# Designing a minibinder against a Psychrobacter DsrE family protein

A tyrosine on one strand of this DsrE family protein from Psychrobacter offers a binder both an aromatic ring and a hydroxyl group. Nearby lie a leucine-rich helix and an arginine. We follow a 63-residue helical minibinder as it is mutated against this site. All structures are computed, and every verdict on binding is a prediction drawn from a modelled interface, not a measurement.

Target sequence: MPLAQTSTKDNAILLLVTRDPSHPLAKHALRYAQALLELSNRDSTANDDTAHILKVFFYADGARTANGFNWQTADQLDITNGWQRLAERYNLALPVCVSTALARGISDTDNARRHKLKARLENHDLHDSSHEDGEKDDANKAVSSPSSNIKVHDSQQCGRLELSNLAARFSLVGLGELATLLSDAERVIQF

Starting binder: NLSLEELIELALKYAKNNKFTDREVMEQLRQIMEKVDEEDTDEAYELFVKFMRKVDKIQKEKQ

The two are predicted to dock like this:
């Protein structure tokens, strides 16, 4: 009677990155991934013996790794760029939990549109500063009808069309992808 | 009350204590994650309670 272990998930190792790029474990996750990918690439001719498939997932504060606006003042390792280089060289997917990314101000254009983030940026600043600069508030200023102001504020006053700060090679996904990665992994290592 | 993010972090911690190996634990974790994606807070919490009971049962059986 054959045991149908037809789940074809190979010897996958999942790195679950939950710490932000400034945390020491974020460096260790990157270095571990690089070492494992280099080792697996060196052994690629023995494909079915010791080959491991590396997968990663960025969750919680680890989602900050995907911020394309991360700026390094120091001469330190650029963690985000490091992951981008691994993704490029080894075709490594870099999935990031969409909800924890959005909560940390990281979005692509599609999610910014879906969650109306562009309108919040534009309307909040322009609407609040239209006329009320006096520290001595005159309530009479608010009596005028704002109908014409609404049209101007809504249309294209700010003109900021690109709302993505998601670093290249990263993708925003749901926790369903994490659940699949966890189910398929032979070993899970959390950073 | 735990946020949904904190609930997932706790679920991951307890699944890690099982080394992610018990199939029922992993299926329940998947169901929790699906409800968190849907922002169904009440169902996510109900599933988390069931998940914790399963984890406790496994831990006691190892004793």
């Amino acid at each position: 009677m054959p045991l149908a272990q037809t789940s074809t998930k190979d010897n996958a190792i999942l790195l679950l990155v939950t710490r932000d790029p400034s945390h020491p474990l974020a460096k260790h996750a990157l270095r571990y991934a690089q070492a494992l990918l280099e080792l697996s690439n060196r052994d690629s001719t023995a494909n079915d013996d010791t080959a491991h498939i590396l997968k990663v997932f960025f969750y919680a504060d680890g989602a900050r790794t995907a911020n394309g606006f991360n700026w390094q003042t120091a001469d330190q390792l650029d963690i985000t760029n490091g992951w981008q280089r691994l993704a490029e060289r080894y075709n490594l997917a870099l999935p990031v939990c969409v909800s924890t990314a959005l909560a940390r101000g990281i979005s692509d254009t599609d999610n910014a549109r879906r969650h109306k983030l562009k309108a919040r940026l534009e309307n909040h600043d322009l609407h609040d500063s239209s006329h009320e600069d006096g520290e001595k508030d005159d309530a009479n200023k608010a009596v005028s009808s704002p109908s014409s102001n609404i049209k101007v504020h809504d249309s294209q006053q700010c003109g900021r069309l690109e709302l993505s700060n998601l670093a290249a090679r990263f993708s925003l996904v749901g926790l369903g992808e994490l659940a699949t990665l966890l189910s398929d992994a032979e070993r899970v290592i959390q950073f | 009350n735990l946020s949904l993010e904190e609930l997932i972090e706790l679920a991951l911690k307890y699944a890690k204590n099982n080394k992610f190996t018990d199939r029922e634990v992993m299926e329940q974790l998947r169901q929790i994650m699906e409800k968190v994606d849907e922002e169904d807070t009440d169902e996510a919490y109900e599933l988390f309670v069931k998940f914790m009971r399963k984890v406790d049962k496994i831990q006691k059986e190892k004793q």

Each mutant is made from the best design so far, called the parent, and compared with it. Mutations always belong to the binder.

## Around the target's Tyr59 and leucine-rich helix

Do Ile8Ser, Met26Leu and Met33Phe together strengthen predicted binding? Ile8 rests against the target's Tyr59 and Leu175, Met26 against Leu182, and Met33 against Leu175, Leu178 and Ala179.

Yes, the predicted binding is stronger, and this mutant becomes the parent. Ser8 hydrogen-bonds to Tyr59, Leu26 only grazes Leu182 and Ser183, and Phe33 keeps the methionine's partners. The binder's Glu9 gains a backbone hydrogen bond with Tyr59 and its Arg30 a hydrogen bond to Thr180, while its Glu5 leaves Ala60. A rigid ring plausibly suits the nonpolar patch, but no mutation can be credited alone.

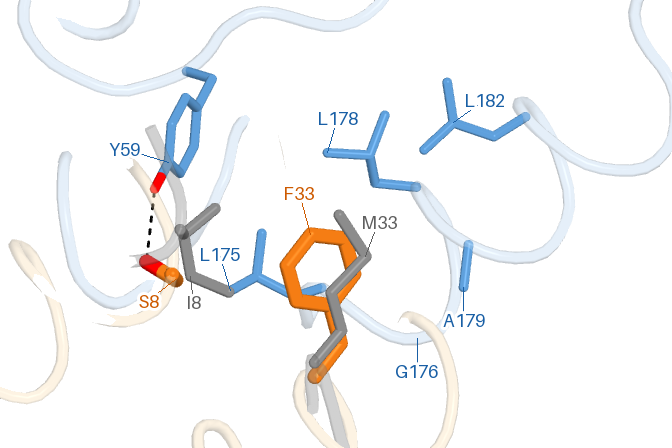
Met33Phe and Ile8Ser near the target's Tyr59, Leu175, Leu178 and Ala179, with old side chains gray, new ones orange and target residues blue. Here and below, any dashes link polar atoms that lie close in one sampled model; only those that persist from model to model count as bonds in the text.

Is Lys16Ile expected to favour or disfavour binding? Lys16 lies against the target's Gln190 and hydrogen-bonds to it.

It strongly disfavours predicted binding. Ile16 touches Val188 instead, and the binder's Leu12 picks up Leu182. These nonpolar contacts apparently cannot replace a long, polar-tipped side chain reaching Gln190.

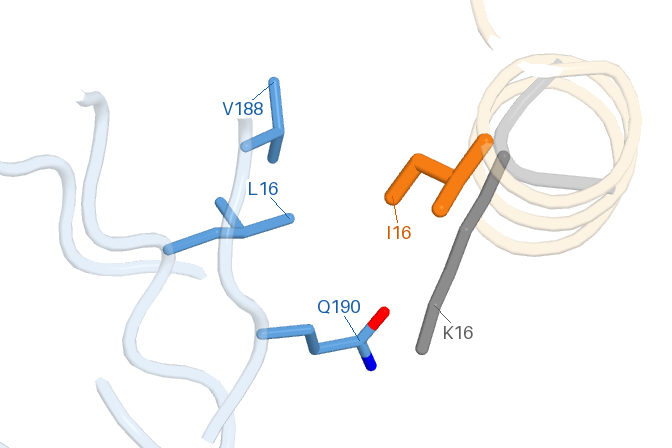
Lys16Ile with the target's Leu16, Val188 and Gln190.

How do Glu9Leu, Leu12Asn and Phe33Ser affect computed affinity? Glu9 meets the target's Tyr59 by packing and a backbone hydrogen bond. Leu12 touches Leu16, Tyr59 and Leu178, and Phe33 covers Leu175, Leu178 and Ala179.

Predicted affinity falls sharply, and the mutant cannot be placed reliably on the target. Making two hydrophobic side chains smaller and polar probably strips the interface of its core, though Leu9 may also contribute.

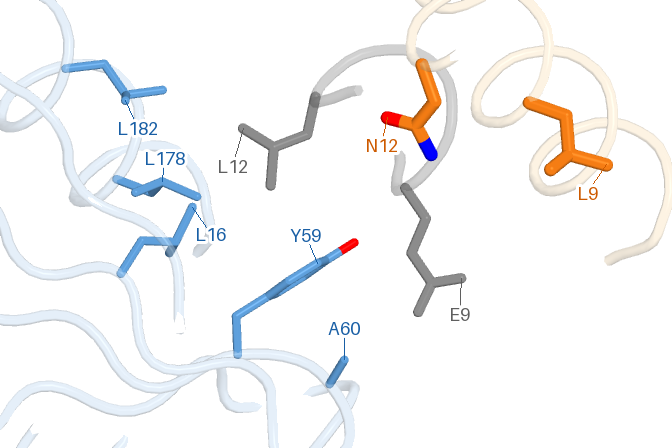
Leu12Asn and Glu9Leu, overlaid on the parent's pose, near the target's Leu16, Tyr59 and Leu178.

Are Ser8Arg, Arg30Leu and Asp37Ile predicted to bring about stronger binding? Ser8 hydrogen-bonds to the target's Tyr59, and Arg30 lies across Ala179 and Thr180, hydrogen-bonding to the latter. Asp37 sits against Gly174 and Leu175 and bonds to the backbone of Leu175 and Gly176.

No, modelled binding is far weaker, with no dependable placement. Leucine and isoleucine side chains cannot form hydrogen bonds, and arginine needs much more room than serine. Any of these could be responsible.

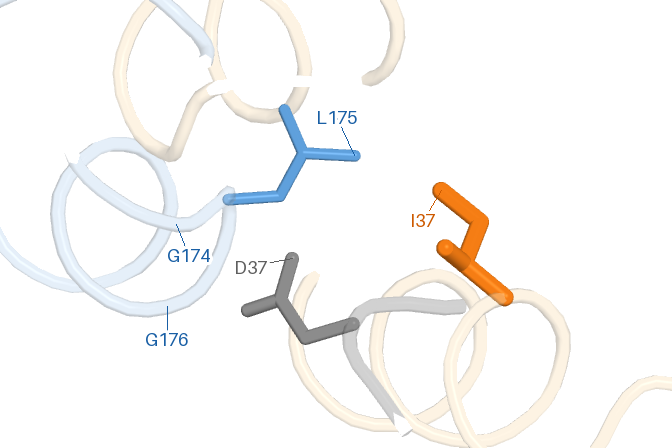
Asp37Ile, overlaid on the parent's pose, beside the target's Gly174, Leu175 and Gly176.

Do Glu9Tyr, Leu26Glu and Leu29Met help or hinder modelled binding? Glu9 adjoins the target's Tyr59, while Leu26 brushes Leu182 and Ser183 and Leu29 brushes Leu182.

They are predicted to hinder it greatly. Tyr9 keeps the backbone bond and adds Ala60, Glu26 hydrogen-bonds to Ser183, and Met29 settles against Leu182. The binder's Leu12 trades Leu178 for Leu182, and its Arg30 loses the bond to Thr180. The new contacts may come at the expense of the existing fit.

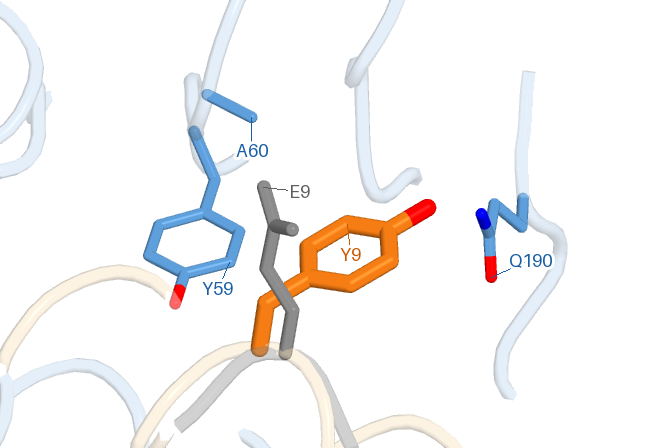
Glu9Tyr with the target's Tyr59, Ala60 and Gln190.

What does Glu9Thr do to computed affinity? Glu9 leans on the target's Tyr59 and shares a backbone hydrogen bond with it.

Predicted affinity increases, and Thr9 joins the parent. The backbone bond survives, and the threonine side chain now hydrogen-bonds to Tyr59 too. A hydroxyl held close to the helix probably serves this tyrosine better than a long, flexible acid.

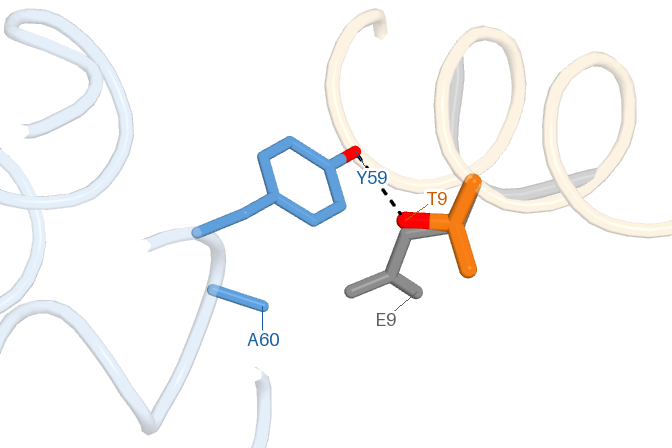
Glu9Thr with the target's Tyr59 and Ala60.

## The end of the binder's second helix and the loop beyond

Is Glu39Met expected to make binding stronger? Glu39, in a binder loop, makes only glancing contact with the target's His115.

No, predicted binding weakens greatly. Met39 finds no lasting partner. The binder's Arg23 gains a hydrogen bond to the Ser183 backbone, but Leu12 leaves the target's Leu16, Val36 leaves Leu175, and Arg30 loses its bond to Thr180. The whole binder may shift, although the local contacts do not explain why.

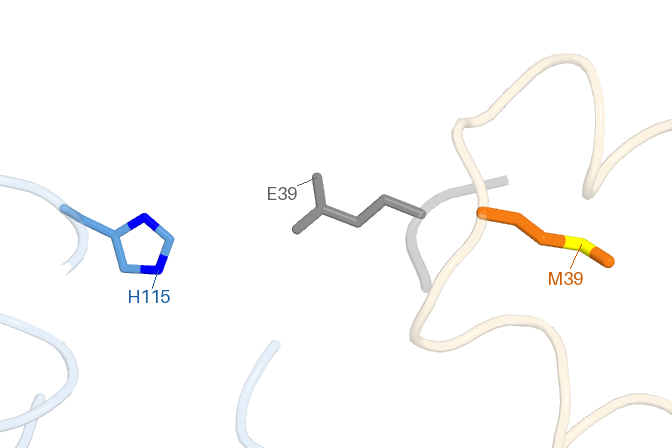
Glu39Met with the target's His115.

Do Arg30Phe, Val36Ile and Asp37Glu favour or disfavour modelled binding? Arg30 touches the target's Ala179 and bonds to Thr180, Val36 rests on Leu175, and Asp37 bonds to the backbone of Leu175 and Gly176.

They heavily disfavour it in the prediction, which leaves the binder's position uncertain. Phenylalanine cannot replace the arginine's hydrogen bond, and the other two mutations each add a carbon, which may crowd Leu175. Keeping a negative charge at position 37 is not enough in this combination.

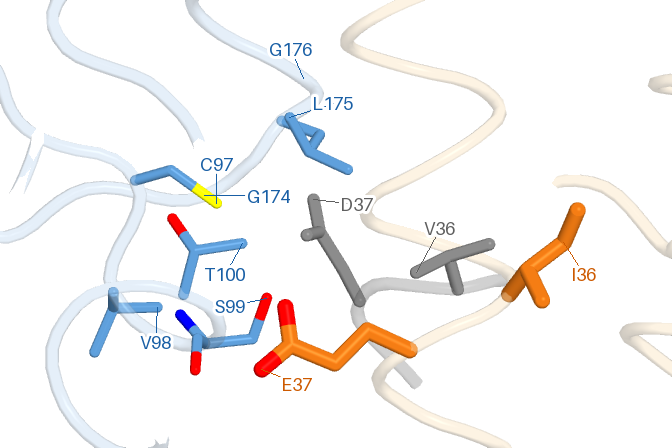
Asp37Glu and Val36Ile, overlaid on the parent's pose, near the target's Thr100, Gly174, Leu175 and Gly176.

What effect do Thr9Phe, Phe20Tyr and Asp37Leu have on predicted affinity? Thr9 hydrogen-bonds to the target's Tyr59, Phe20 reaches from a loop to Leu182 and Val188, and Asp37 holds the backbone of Leu175 and Gly176.

Computed affinity drops steeply, and the binder docks differently. Phe9 has no steady partner, Tyr20 meets Arg187, and Leu37 meets His28. Losing hydrogen-bonding side chains on both helices may remove what sets the original orientation.

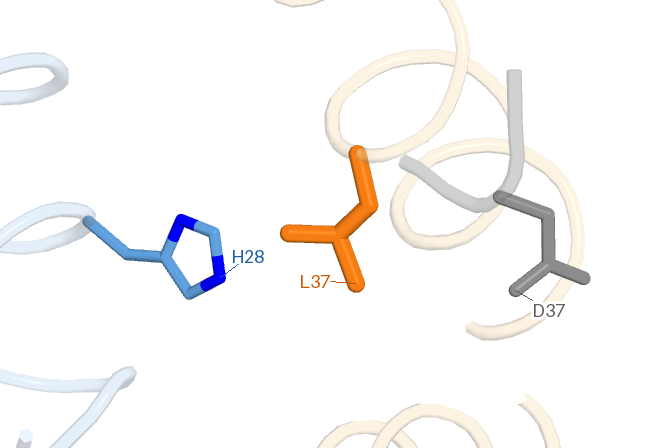
Asp37Leu beside the target's His28, with the parent overlaid on the mutant's pose.

## The binder's first helix and its neighbours

Do Glu5Asp, Leu12Met and Phe20Leu tighten modelled binding? Glu5 touches the target's Thr100 and forms a salt bridge with Arg104. Leu12 lies among Leu16, Tyr59 and Leu178, and Phe20 against Leu182 and Val188.

No, binding is predicted to be much weaker, and no trustworthy arrangement emerges. Each mutation keeps the chemical class but changes reach or shape. Aspartate may fall short of Arg104, and the new hydrophobic residues may fit less closely.

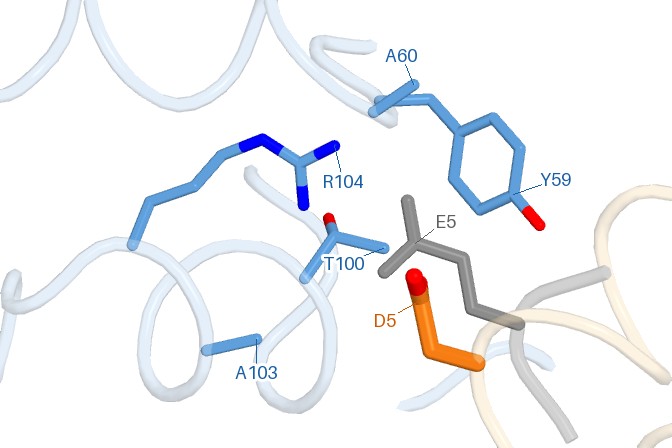
Glu5Asp with the target's Tyr59, Thr100 and Arg104.

Is Lys16Arg favourable or unfavourable for computed binding? In this parent, Lys16 rests against the target's Gln190.

It is neither: predicted binding is about the same, and the parent keeps lysine. Arg16 also rests against Gln190. Set beside the isoleucine result, this suggests that either long, basic side chain will serve.

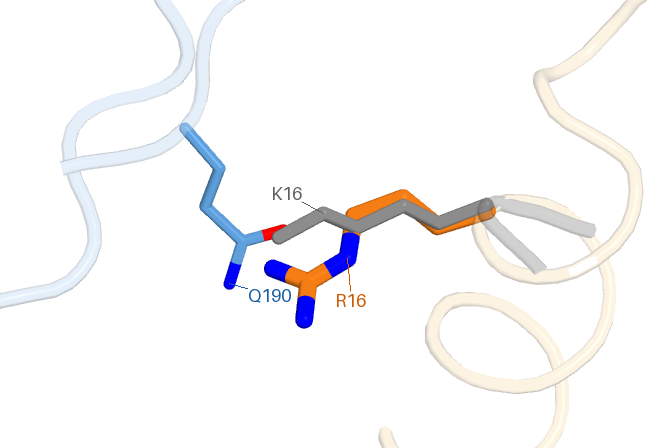
Lys16Arg with the target's Gln190.

## Along the target's helix, from Leu175 to Ser183

How does modelled affinity respond to Leu26Arg, Val36Ile and Asp37Met? Leu26 skims the target's Leu182 and Ser183, Val36 touches Leu175, and Asp37 bonds to the backbone of Leu175 and Gly176.

Predicted affinity is far lower, and the model settles on no clear complex. Methionine is a poor substitute for a carboxylate as a hydrogen-bond acceptor, but the new charge at 26 and extra bulk at 36 could also matter.

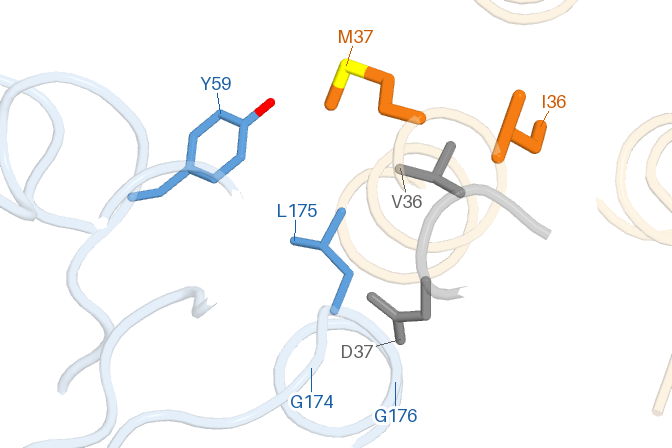
Asp37Met and Val36Ile, overlaid on the parent's pose, near the target's Gly174, Leu175 and Gly176.

Are Ser8Tyr, Lys16Gln and Glu39His predicted to give stronger binding? Ser8 hydrogen-bonds to the target's Tyr59, Lys16 touches Gln190, and Glu39 grazes His115.

No, expected binding is much weaker, and the docking is unreliable. Tyrosine keeps a hydroxyl but carries it on a large ring that may not fit beside Tyr59. The charges lost at 16 and 39 are also possible causes.

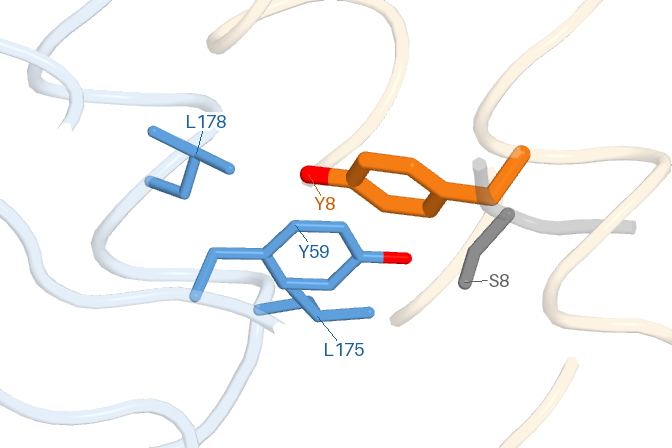
Ser8Tyr, overlaid on the parent's pose, near the target's Tyr59, Leu175 and Leu178.

Are Glu5Asp, Phe33Val and Asp37Asn expected to work for or against binding? Glu5 pairs with the target's Arg104, Phe33 covers Leu175, Leu178 and Ala179, and Asp37 bonds to the backbone of Leu175 and Gly176.

They work strongly against predicted binding, leaving no credible placement. A shorter acid, a smaller hydrophobic group and a neutral amide could each loosen a different part of the interface, and this mutant cannot separate them.

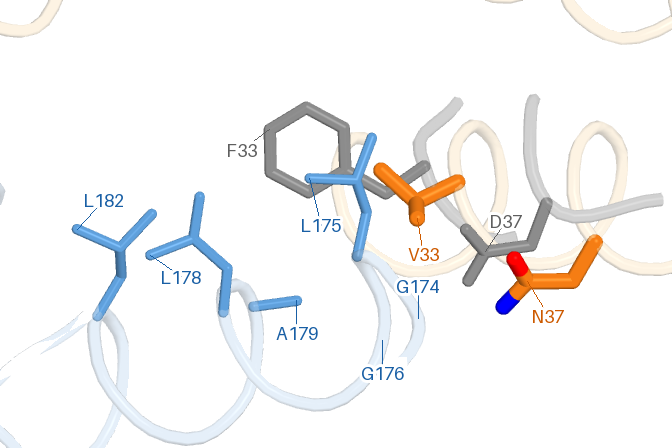
Phe33Val and Asp37Asn, overlaid on the parent's pose, near the target's Leu175, Gly176, Leu178 and Ala179.

What happens to predicted affinity with Glu5Asp, Arg23Met and Leu29Gly? Glu5 touches the target's Thr100 and pairs with Arg104, Arg23 has no consistent partner, and Leu29 lightly touches Leu182.

Modelled affinity decreases greatly, and the binder's placement is again in doubt. Glu5Asp recurs in such failures, which hints that the salt bridge needs glutamate's reach. However, it never appears alone, and glycine could destabilise the binder's second helix.

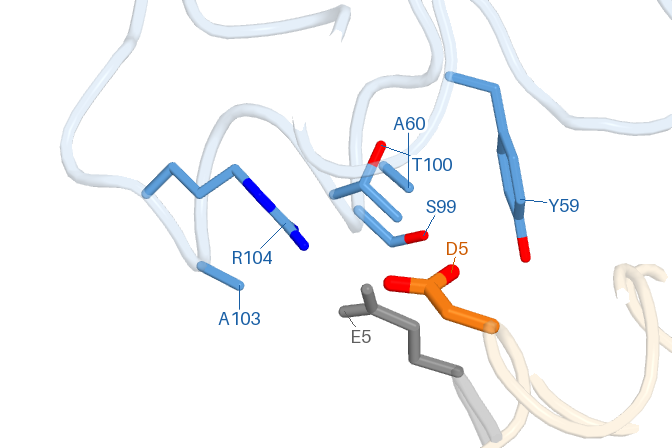
Glu5Asp, overlaid on the parent's pose, near the target's Thr100, Ala103 and Arg104.

Does Asp37His on its own strengthen computed binding? Asp37 sits against the target's Gly174 and Leu175, hydrogen-bonding to the backbone of Leu175 and Gly176.

No, predicted binding is far weaker, with no convincing complex. These target residues begin a helix, where backbone NH groups lack their usual partners. A compact carboxylate can cap them, whereas a bulkier, mostly neutral ring probably cannot.

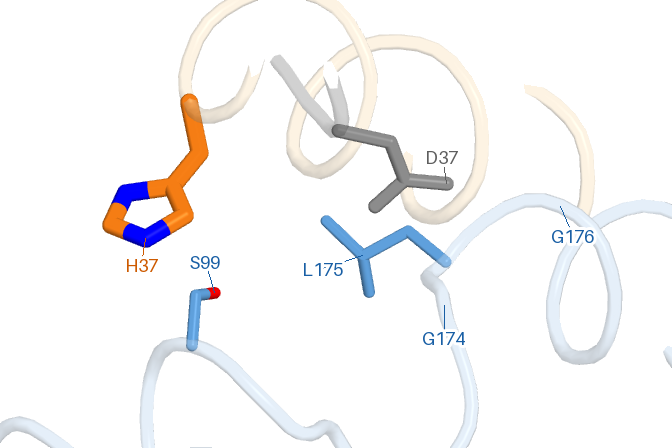
Asp37His, overlaid on the parent's pose, beside the target's Gly174, Leu175 and Gly176.

Is Leu26Lys expected to favour or disfavour binding? Leu26 makes only faint contact with the target's Leu182 and Ser183.

It disfavours predicted binding, though less severely than the earlier losing mutants. Lys26 skims the same residues and also Ala185. The contacts explain little, but a charge may be unwelcome beside Leu182.

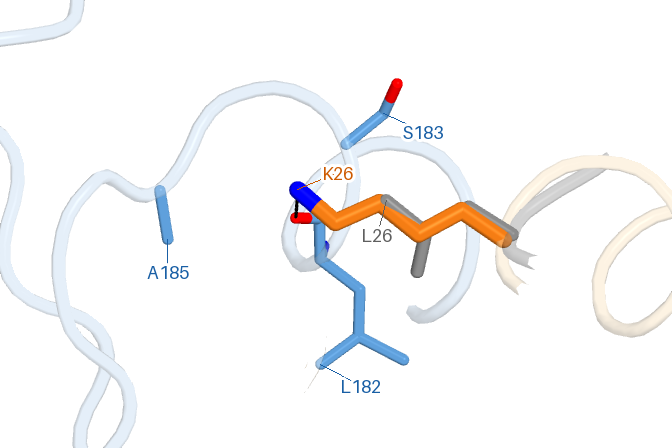
Leu26Lys with the target's Leu182, Ser183 and Ala185.

How does Asp37Asn alone affect modelled affinity? Asp37 accepts hydrogen bonds from the backbone of the target's Leu175 and Gly176.

Predicted affinity falls sharply, and the binder cannot be positioned with confidence. Asparagine is nearly the same size but loses the charge and replaces an acceptor oxygen with a donor group. The carboxylate itself therefore seems to matter, and the positive end of the helix dipole would suit it.

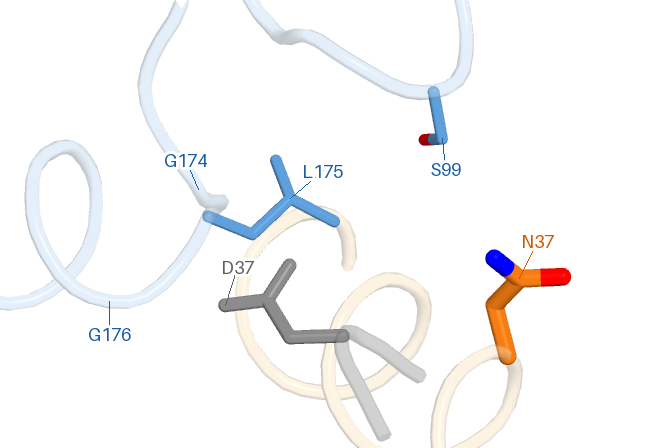
Asp37Asn, overlaid on the parent's pose, beside the target's Gly174, Leu175 and Gly176.

## What this target wants

The best design carries Ile8Ser, Glu9Thr, Met26Leu and Met33Phe. Its interface is modelled with confidence, and its predicted binding is far better than that of the starting binder.

Final binder: NLSLEELSTLALKYAKNNKFTDREVLEQLRQIFEKVDEEDTDEAYELFVKFMRKVDKIQKEKQ

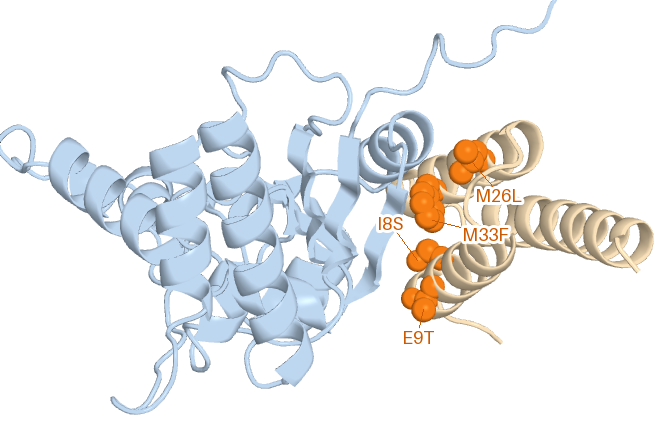
The final complex, with the target pale blue, the binder pale orange and side chains that differ from the start as orange spheres.

The predictions favour aspartate at binder position 37, capping the target helix at Leu175 and Gly176. Every mutant that replaces it fares far worse, including those with histidine or asparagine alone. Beside the target's Tyr59 they favour small hydroxyl-bearing residues, Ser8 and Thr9, though only the threonine is tested by itself.

The modelled hydrophobic core consists of the binder's Leu12, Phe20, Phe33 and Val36, facing the target's Leu16, Leu175, Leu178, Ala179, Leu182 and Val188. Around it, the binder's Glu5 pairs with Arg104 and its Arg30 bonds to Thr180. The evidence for keeping these binder residues comes from combined mutations, so it is less direct. Single mutations support lysine or arginine at 16, facing Gln190, and favour leucine over lysine at 26 and glutamate over methionine at 39.

The predictions argue against shrinking the core, putting bulky residues beside Tyr59, or trading polar partners for extra nonpolar contact. Even a position that hardly touches this target can be costly to change.